# Binding a bacterial (2Fe-2S)-binding protein

The starting design is an 89-residue minibinder that lays its second and third helices across a bacterial (2Fe-2S)-binding protein, possibly one domain of it. Structures here are predicted, and each binding verdict comes from scoring the modelled interface, not from measurement.

Target: MPKVTFMPAGHAFEVAAGTTILVSAVQNGLQLRHDCTEAICGTDRVKILIGKKHLSEKTDNEELTLEMMNGGPDDRLACVARVLGDVTVELPE

Starting design: SFNFKKFKKESSDSEEAFEEVRHELFHELTELFKKFKKKGGDDSDKKRELRKKFKQVYQELIGAKKFTKDTAEKLDEKIEEIKDLLEKQ

The two are predicted to dock like this:
Amino acid sequence: MPKVTFMPAGHAFEVAAGTTILVSAVQNGLQLRHDCTEAICGTDRVKILIGKKHLSEKTDNEELTLEMMNGGPDDRLACVARVLGDVTVELPE
Amino acid sequence: SFNFKKFKKESSDSEEAFEEVRHELFHELTELFKKFKKKGGDDSDKKRELRKKFKQVYQELIGAKKFTKDTAEKLDEKIEEIKDLLEKQ
Repeated sequence: MPKVTFMPAGHAFEVAAGTTILVSAVQNGLQLRHDCTEAICGTDRVKILIGKKHLSEKTDNEELTLEMMNGGPDDRLACVARVLGDVTVELPE
Repeated sequence: SFNFKKFKKESSDSEEAFEEVRHELFHELTELFKKFKKKGGDDSDKKRELRKKFKQVYQELIGAKKFTKDTAEKLDEKIEEIKDLLEKQ
């Protein structure tokens, strides 16, 4: 099972492959702001520190939203980024 | 543009109602940005300035702590301005 590590706190959880970063955080009791699950609201932006190749490809809405919010190449929207392998994610404080 | 007259008549003036308006404005802005990206053409000063307006409105949508009728109307006006500018290109 993929392992998702959430920084800066360092919490790590094993999740079923294909679980979104958002569900991974929420089902394990972590706080992550999210206003929608369509990748248009941008409030669930997270930064991938390690293993971004182990995530599903960016969706079209995700790419547009990240561009509008000036996201960098390591930013993903947690509601649509699916975990397919080990990954380390930085949550906003 | 979003029809605030319809919304005001058919729903309460609650915070939940205006969070739905915020979500619809996100959706409208995203669809306009799709059209903007599809138009192509040169990276002119007009295109750069319009891209900046998209980003400014998007940041206001994300950053609003309380989404009120006044905020929704101001942002809808900005989105309508973007739509008009996009149609002139």

The site has two parts. A target loop carrying C36, I40, C41 and G42 meets the binder's H23, F26 and H27. A helical stretch of the target, including L64, E67 and M68, meets the binder's L29, F33, K34, K37 and K55. Binder Y58 spans both.

Each variant is compared with the current lead, initially the starting design. Swaps always refer to binder residues.

## Around the target's M68

What does K55H, in helix 3, do?

Result: It is predicted to diminish binding. K55 rests against the target's M68 and N70 and hydrogen-bonds to N70. Histidine keeps that bond, adds one to the M68 backbone and touches M69. Binder E19 also comes near the target's like-charged D35. That repulsion may count, but the local contacts do not explain the decline.

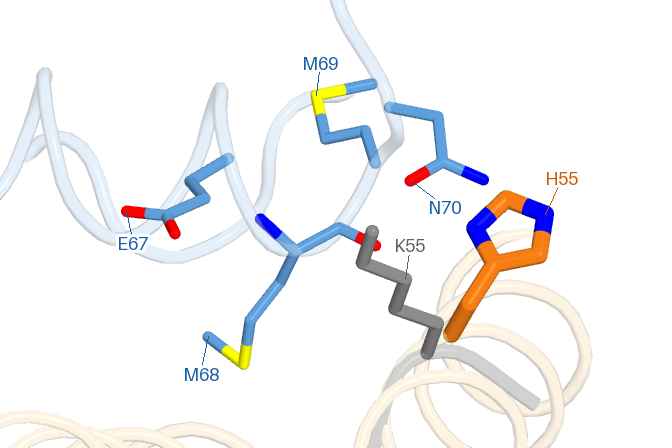
K55H beside target E67, M68, M69 and N70, with the old side chain gray, the new one orange and target residues blue. Throughout, dashed lines are the polar contacts of just the one model drawn; some don't hold up in repeat predictions, and the text doesn't count them.

How does F33Q with K37Y fare in helix 2?

Result: The variant is far inferior by the score and cannot be placed reliably. F33 covers the target's L64, E67 and M68, while K37 forms a salt bridge with E67. Glutamine offers less nonpolar surface and tyrosine lacks the positive charge, so either could be responsible.

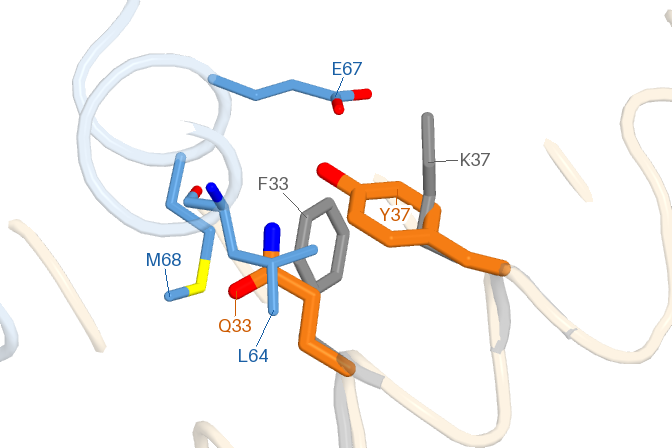
F33Q and K37Y laid onto the earlier pose, near target L64, E67 and M68.

What follows from R22F in helix 2 plus K55L in helix 3?

Result: Predicted binding diminishes sharply, and the placement is uncertain. In the lead, R22 pairs with the target's D35, although it also lies near the positive target R33. Phenylalanine cannot form that salt bridge, nor can leucine's side chain replace K55's hydrogen bond to target N70. Their effects cannot be separated.

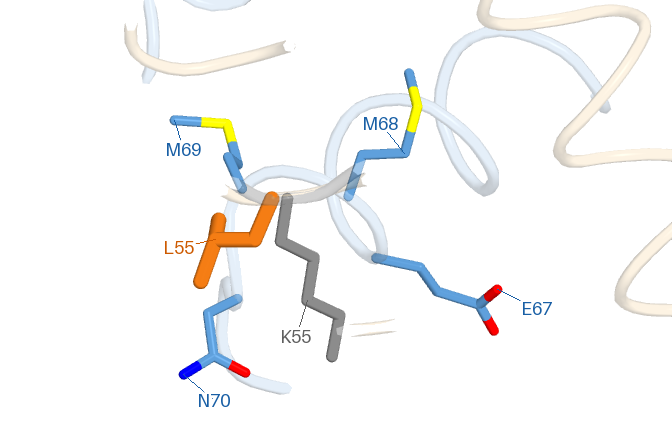
K55L near target E67, M68, M69 and N70.

How does L29R, in helix 2, compare?

Result: It is inferior by the score. L29 leans on the target's M68, and the arginine variant has no dependable pose. A long, charged side chain probably suits this nonpolar surface poorly.

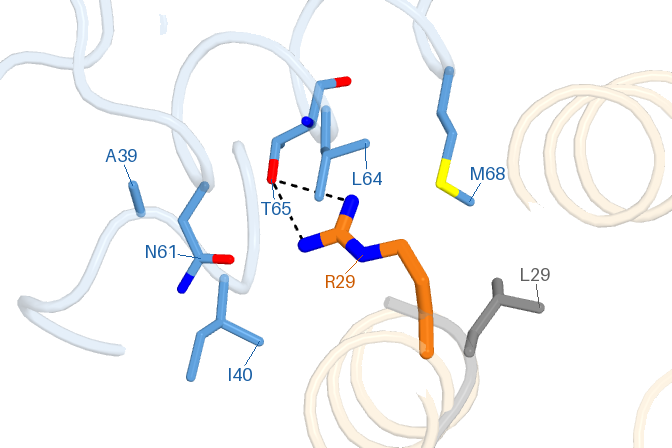
L29R among target I40, L64, T65 and M68.

## Along the target's loop and its surroundings

What happens with the helix 2 neighbors F26Y and H27I?

Result: The pair is predicted to diminish binding. F26 lies against the target's I40 and C41, and H27 against I40. Tyrosine adds a hydroxyl that may be awkward to bury, while isoleucine replaces a flat ring with a branched chain. Without a trustworthy pose, neither explanation can be checked.

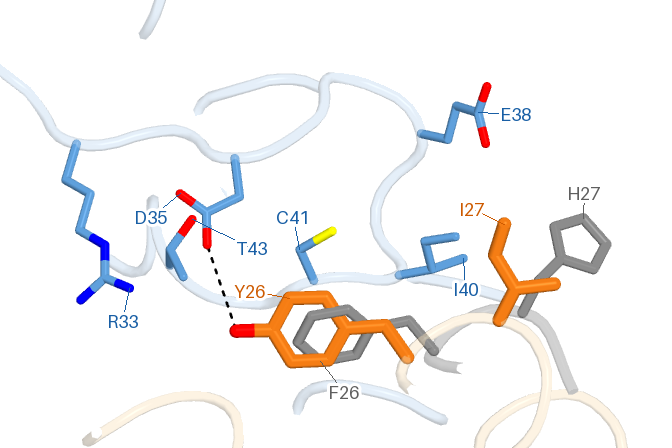
F26Y and H27I near target E38, I40 and C41.

What about R22K together with F54Y, in helix 3?

Result: By the score, this variant is far inferior, and its position on the target is unresolved. Lysine retains the charge that R22 presents to target D35, with less reach. Tyrosine adds a hydroxyl to F54, which only grazes target M68. The old contacts do not explain so large a loss.

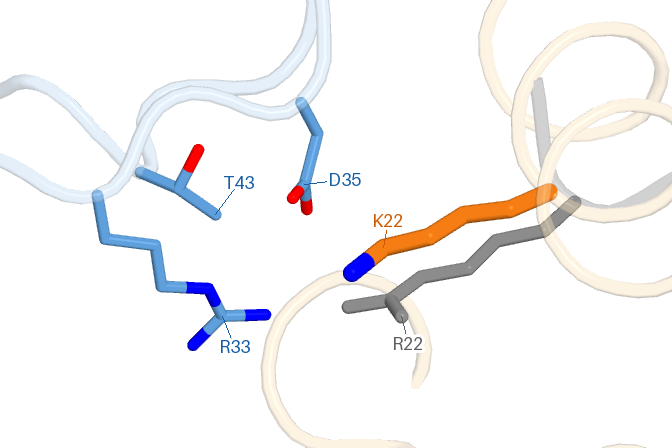
R22K laid onto the earlier pose, near target R33, D35 and T43.

How do K34L in helix 2 and I62V in helix 3 perform?

Result: Together they greatly diminish predicted binding and leave no reliable pose. K34 hydrogen-bonds to the target's N61 and touches L64. I62 touches target M69 and makes a backbone hydrogen bond with target R33. Leucine removes a side-chain donor and valine shortens a nonpolar contact; either might contribute.

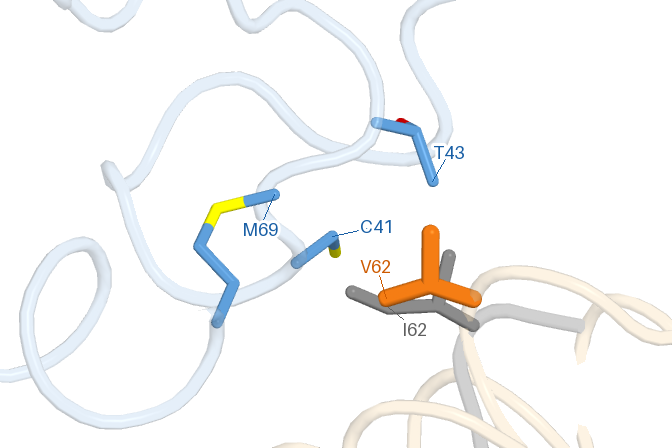
I62V near target C41, T43 and M69.

What is the effect of Y58R, in helix 3?

Result: The swap is predicted to diminish binding. Y58 hydrogen-bonds to the target backbone at I40, C41 and G42 while nestling against T65, M68 and M69. Arginine can donate hydrogen bonds, but probably cannot reproduce the fit of a rigid ring tipped with a hydroxyl. Its pose is uncertain.

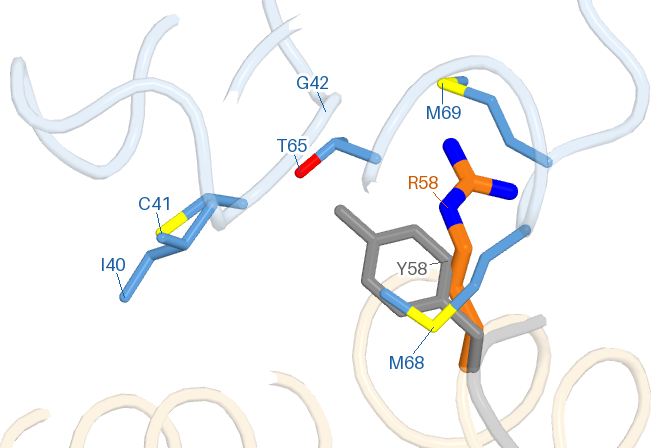
Y58R laid onto the earlier pose, among target I40, C41, G42, T65, M68 and M69.

Where does H23R, in helix 2, leave the design?

Result: It is about level by the score. Histidine's contact with target C36 gives way to a salt bridge with E38, and the binder resettles. Binder F26 leaves target C41 and gains N61 and L64, binder L29 trades M68 for L64, and binder H27 loses I40. Gains and losses apparently cancel, so the lead stays.

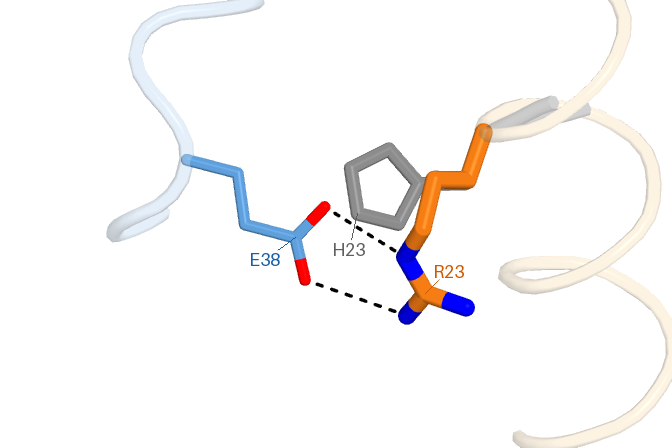
H23R near target E38, with the old binder laid onto the new pose.

## The face of helix 2

What comes of combining F33I and F54M?

Result: A steep fall in binding is predicted, with no convincing placement. Both swaps preserve nonpolar character but remove rings: F33 spreads over the target's L64, E67 and M68, and F54 skims M68. Shape may matter as well as hydrophobicity, though neither swap is isolated.

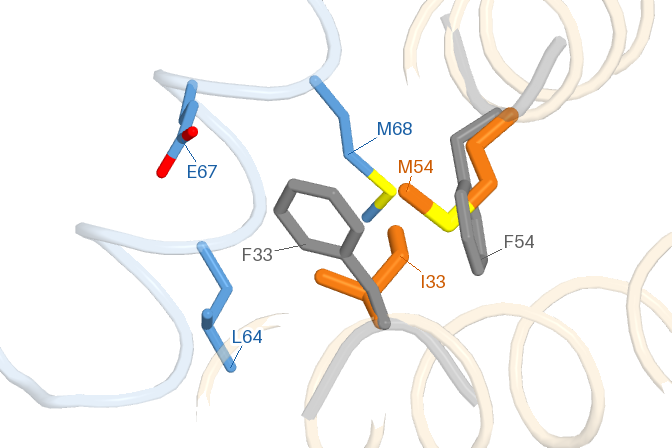
F33I and F54M laid onto the earlier pose, near target L64, E67 and M68.

How does F26M compare with the lead?

Result: Predicted binding is essentially unchanged. Methionine keeps phenylalanine's contact with target C41 but not I40, and binder I62 loses target M69. A flexible nonpolar chain seems adequate here, but the swap is not kept.

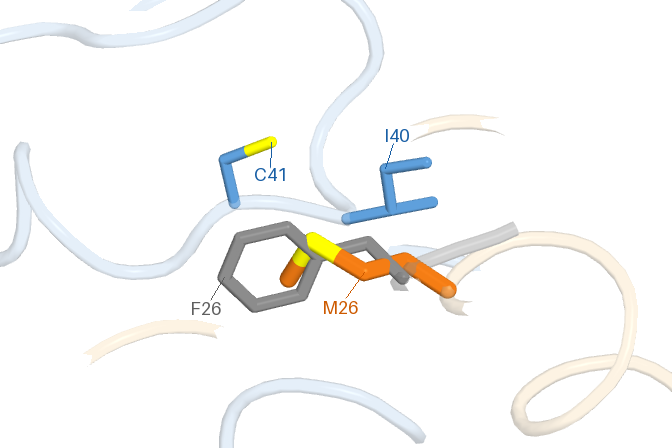
F26M beside target I40 and C41.

What does F33H do on its own?

Result: The score rates it inferior. Histidine still touches the target's L64 and E67 and adds a hydrogen bond to E67, but loses M68. The binder resettles as it does with H23R, where the score holds. The likelier cost is therefore the smaller, more polar ring's poorer coverage of M68.

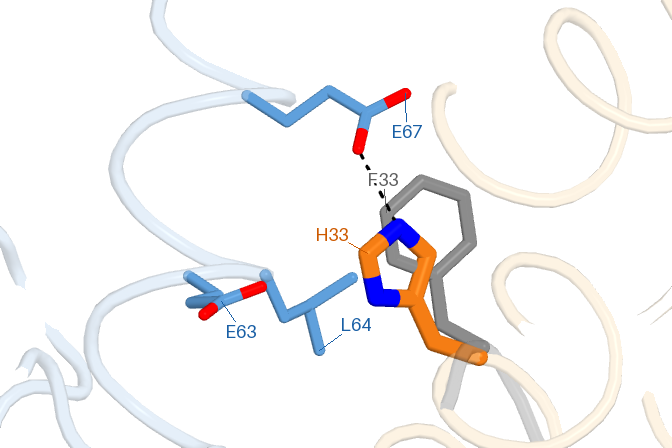
F33H near target E63, L64 and E67, with the old binder laid onto the new pose.

And R22H combined with F33W?

Result: The score hardly moves, and the lead stays. Tryptophan retains the target's L64, E67 and M68, despite the same rearrangement seen with F33H. H22 touches target I40 in place of arginine's salt bridge with D35. This suggests that a large aromatic ring suits position 33 and that the bridge is dispensable in this combination.

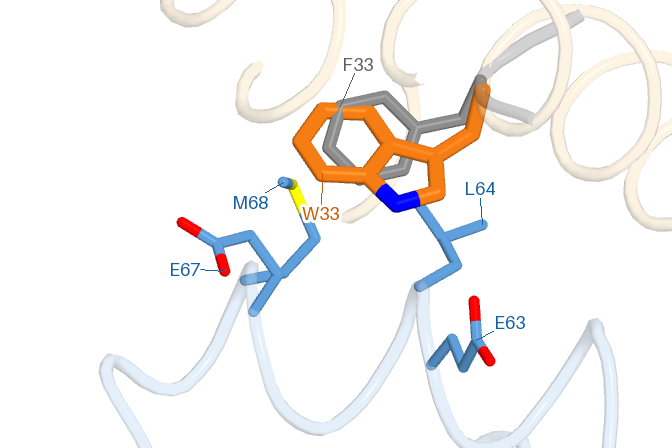
F33W near target L64, E67 and M68, with the old binder laid onto the new pose.

How does L29E with K37R turn out?

Result: It is far inferior by the score, and its pose is unreliable. Arginine could in principle preserve K37's salt bridge with target E67, whereas glutamate puts a charge where L29 meets target M68. Given L29R, that charge is a reasonable suspect, but the pairing leaves this unproven.

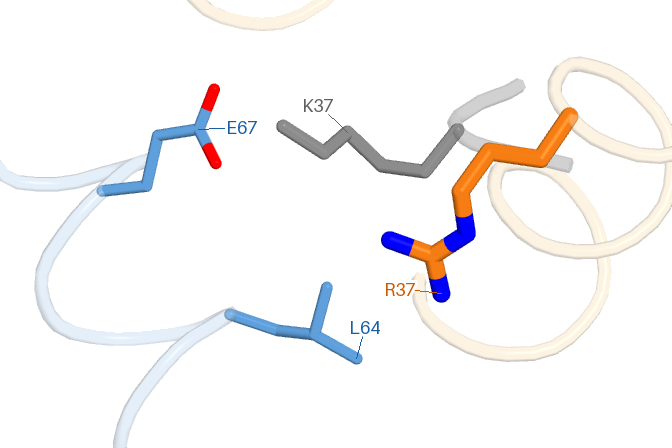
K37R laid onto the earlier pose, near target L64 and E67.

What happens when F33M accompanies K34I?

Result: These swaps are predicted to diminish binding severely, and no firm pose emerges. Methionine removes the ring over the target's L64, E67 and M68, while isoleucine cannot supply lysine's hydrogen bond to N61. The outcome fits an aromatic preference at position 33 without establishing it.

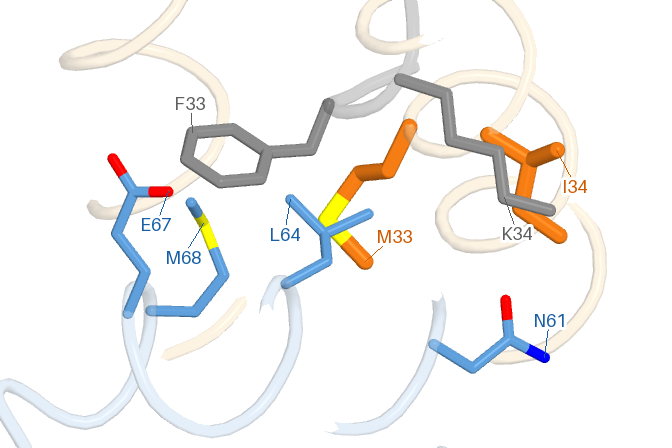
F33M and K34I near target N61, L64, E67 and M68.

## The target's C41 backbone and L64 patch

What do E19R in helix 2 and I62Q in helix 3 achieve?

Result: They are predicted to boost binding greatly, and both enter the current lead. Position 19 has no steady target contact before or after. Q62 exchanges isoleucine's contacts with target R33 and M69 for hydrogen bonds to the C41 and G42 backbone.

Nearby, binder Q59 gains a hydrogen bond to the target's M68 backbone, and binder K55 lies against E67 instead of N70. Binder L29 loses target M68, and Y58 loses its bond to G42. Glutamine's amide plausibly suits the loop's exposed backbone, but E19R could help through overall charge or helix stability, so neither swap earns sole credit.

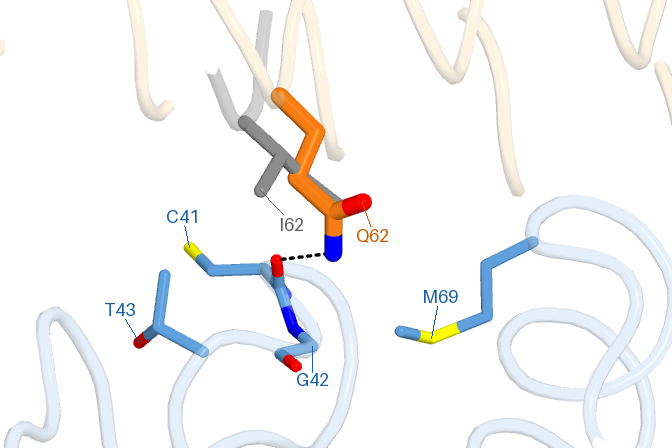
I62Q near target C41, G42, T43 and M69.

How does this lead respond to K34M plus R51M, in helix 3?

Result: The variant is inferior by the score. M34 touches target L64 as lysine does, and position 51 only brushes target E67 with either side chain. However, the neighboring changes just described reverse, including Q59's hydrogen bond to target M68. Losing positive charge near E67 may contribute, though the direct contacts reveal little.

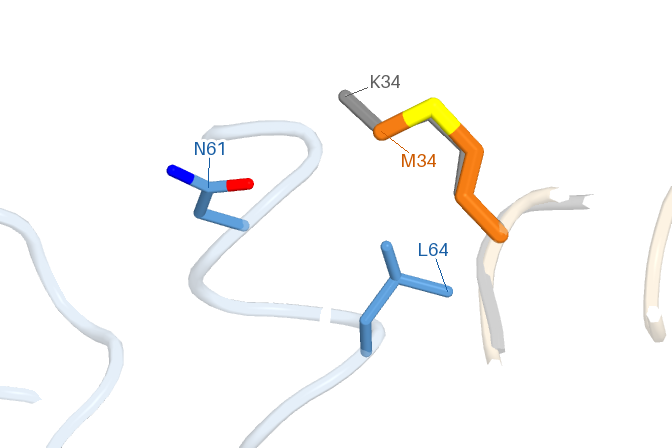
K34M near target N61 and L64.

What does T30V, in helix 2, do?

Result: It is predicted to boost binding and joins the current lead. Threonine touches the target's I40; valine reaches both I40 and L64, and binder F54 now settles against target M68. Replacing a hydroxyl with a methyl group preserves size and branching, and probably suits the space between these nonpolar target residues better.

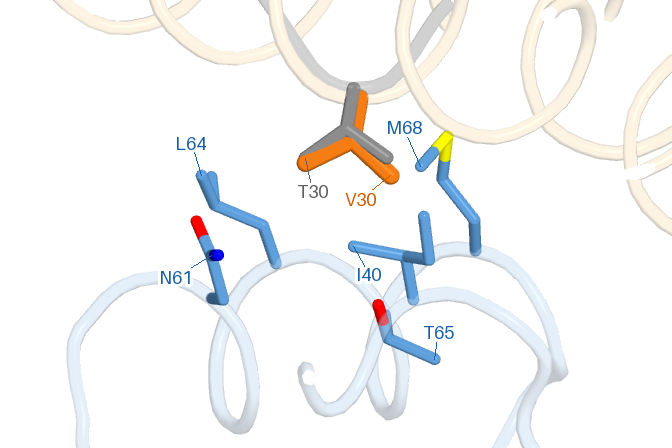
T30V among target I40, N61, L64, T65 and M68.

How does K34W compare?

Result: Predicted binding stays about the same, so the swap is not kept. Tryptophan and lysine both rest against target L64, and the extra bulk finds no new partner. Position 34 apparently does not require a charge in this design.

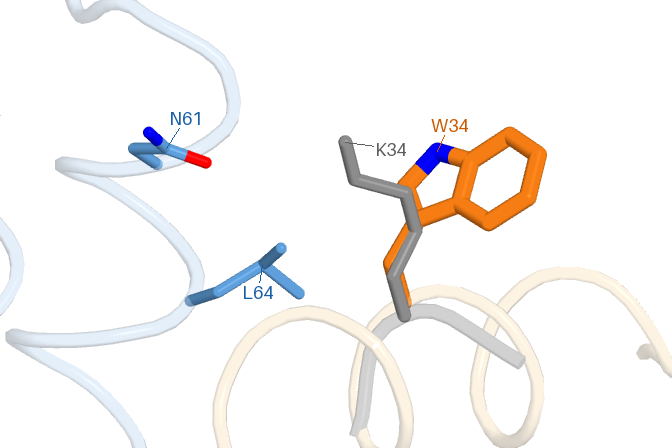
K34W near target N61 and L64.

## The whole interface

The best design carries E19R, T30V and I62Q. It is far superior to the start by the score, and its interface is predicted with confidence.

Final design: SFNFKKFKKESSDSEEAFREVRHELFHELVELFKKFKKKGGDDSDKKRELRKKFKQVYQELQGAKKFTKDTAEKLDEKIEEIKDLLEKQ

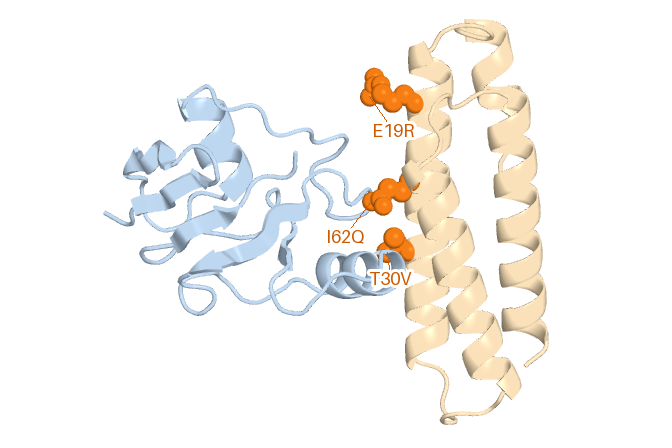
The final complex, with the target pale blue, the binder pale orange and side chains that differ from the start shown as orange spheres.

The predictions favor nonpolar coverage of the target's I40, L64 and M68. On the binder, that means valine at 30, phenylalanine or methionine at 26, and a large aromatic ring at 33, with F54 also covering M68.

They also favor hydrogen bonds to the target's backbone. Y58 joins loop to helix, Q59 reaches M68, and Q62 reaches C41, although glutamine at 62 is only tested alongside E19R. At the edge, the modelled binder offers K37 and R51 to target E67, K55 to target N70, and H23 to target E38. Positions 23 and 34 tolerate some variation.

The predictions disfavor charge at binder position 29, histidine at 33 or 55, and arginine in place of Y58. Every variant that removes the ring at 33 also does poorly, though each carries a second swap. An added hydrogen bond or salt bridge is not enough by itself: the favored designs place polar groups while keeping the nonpolar patch covered.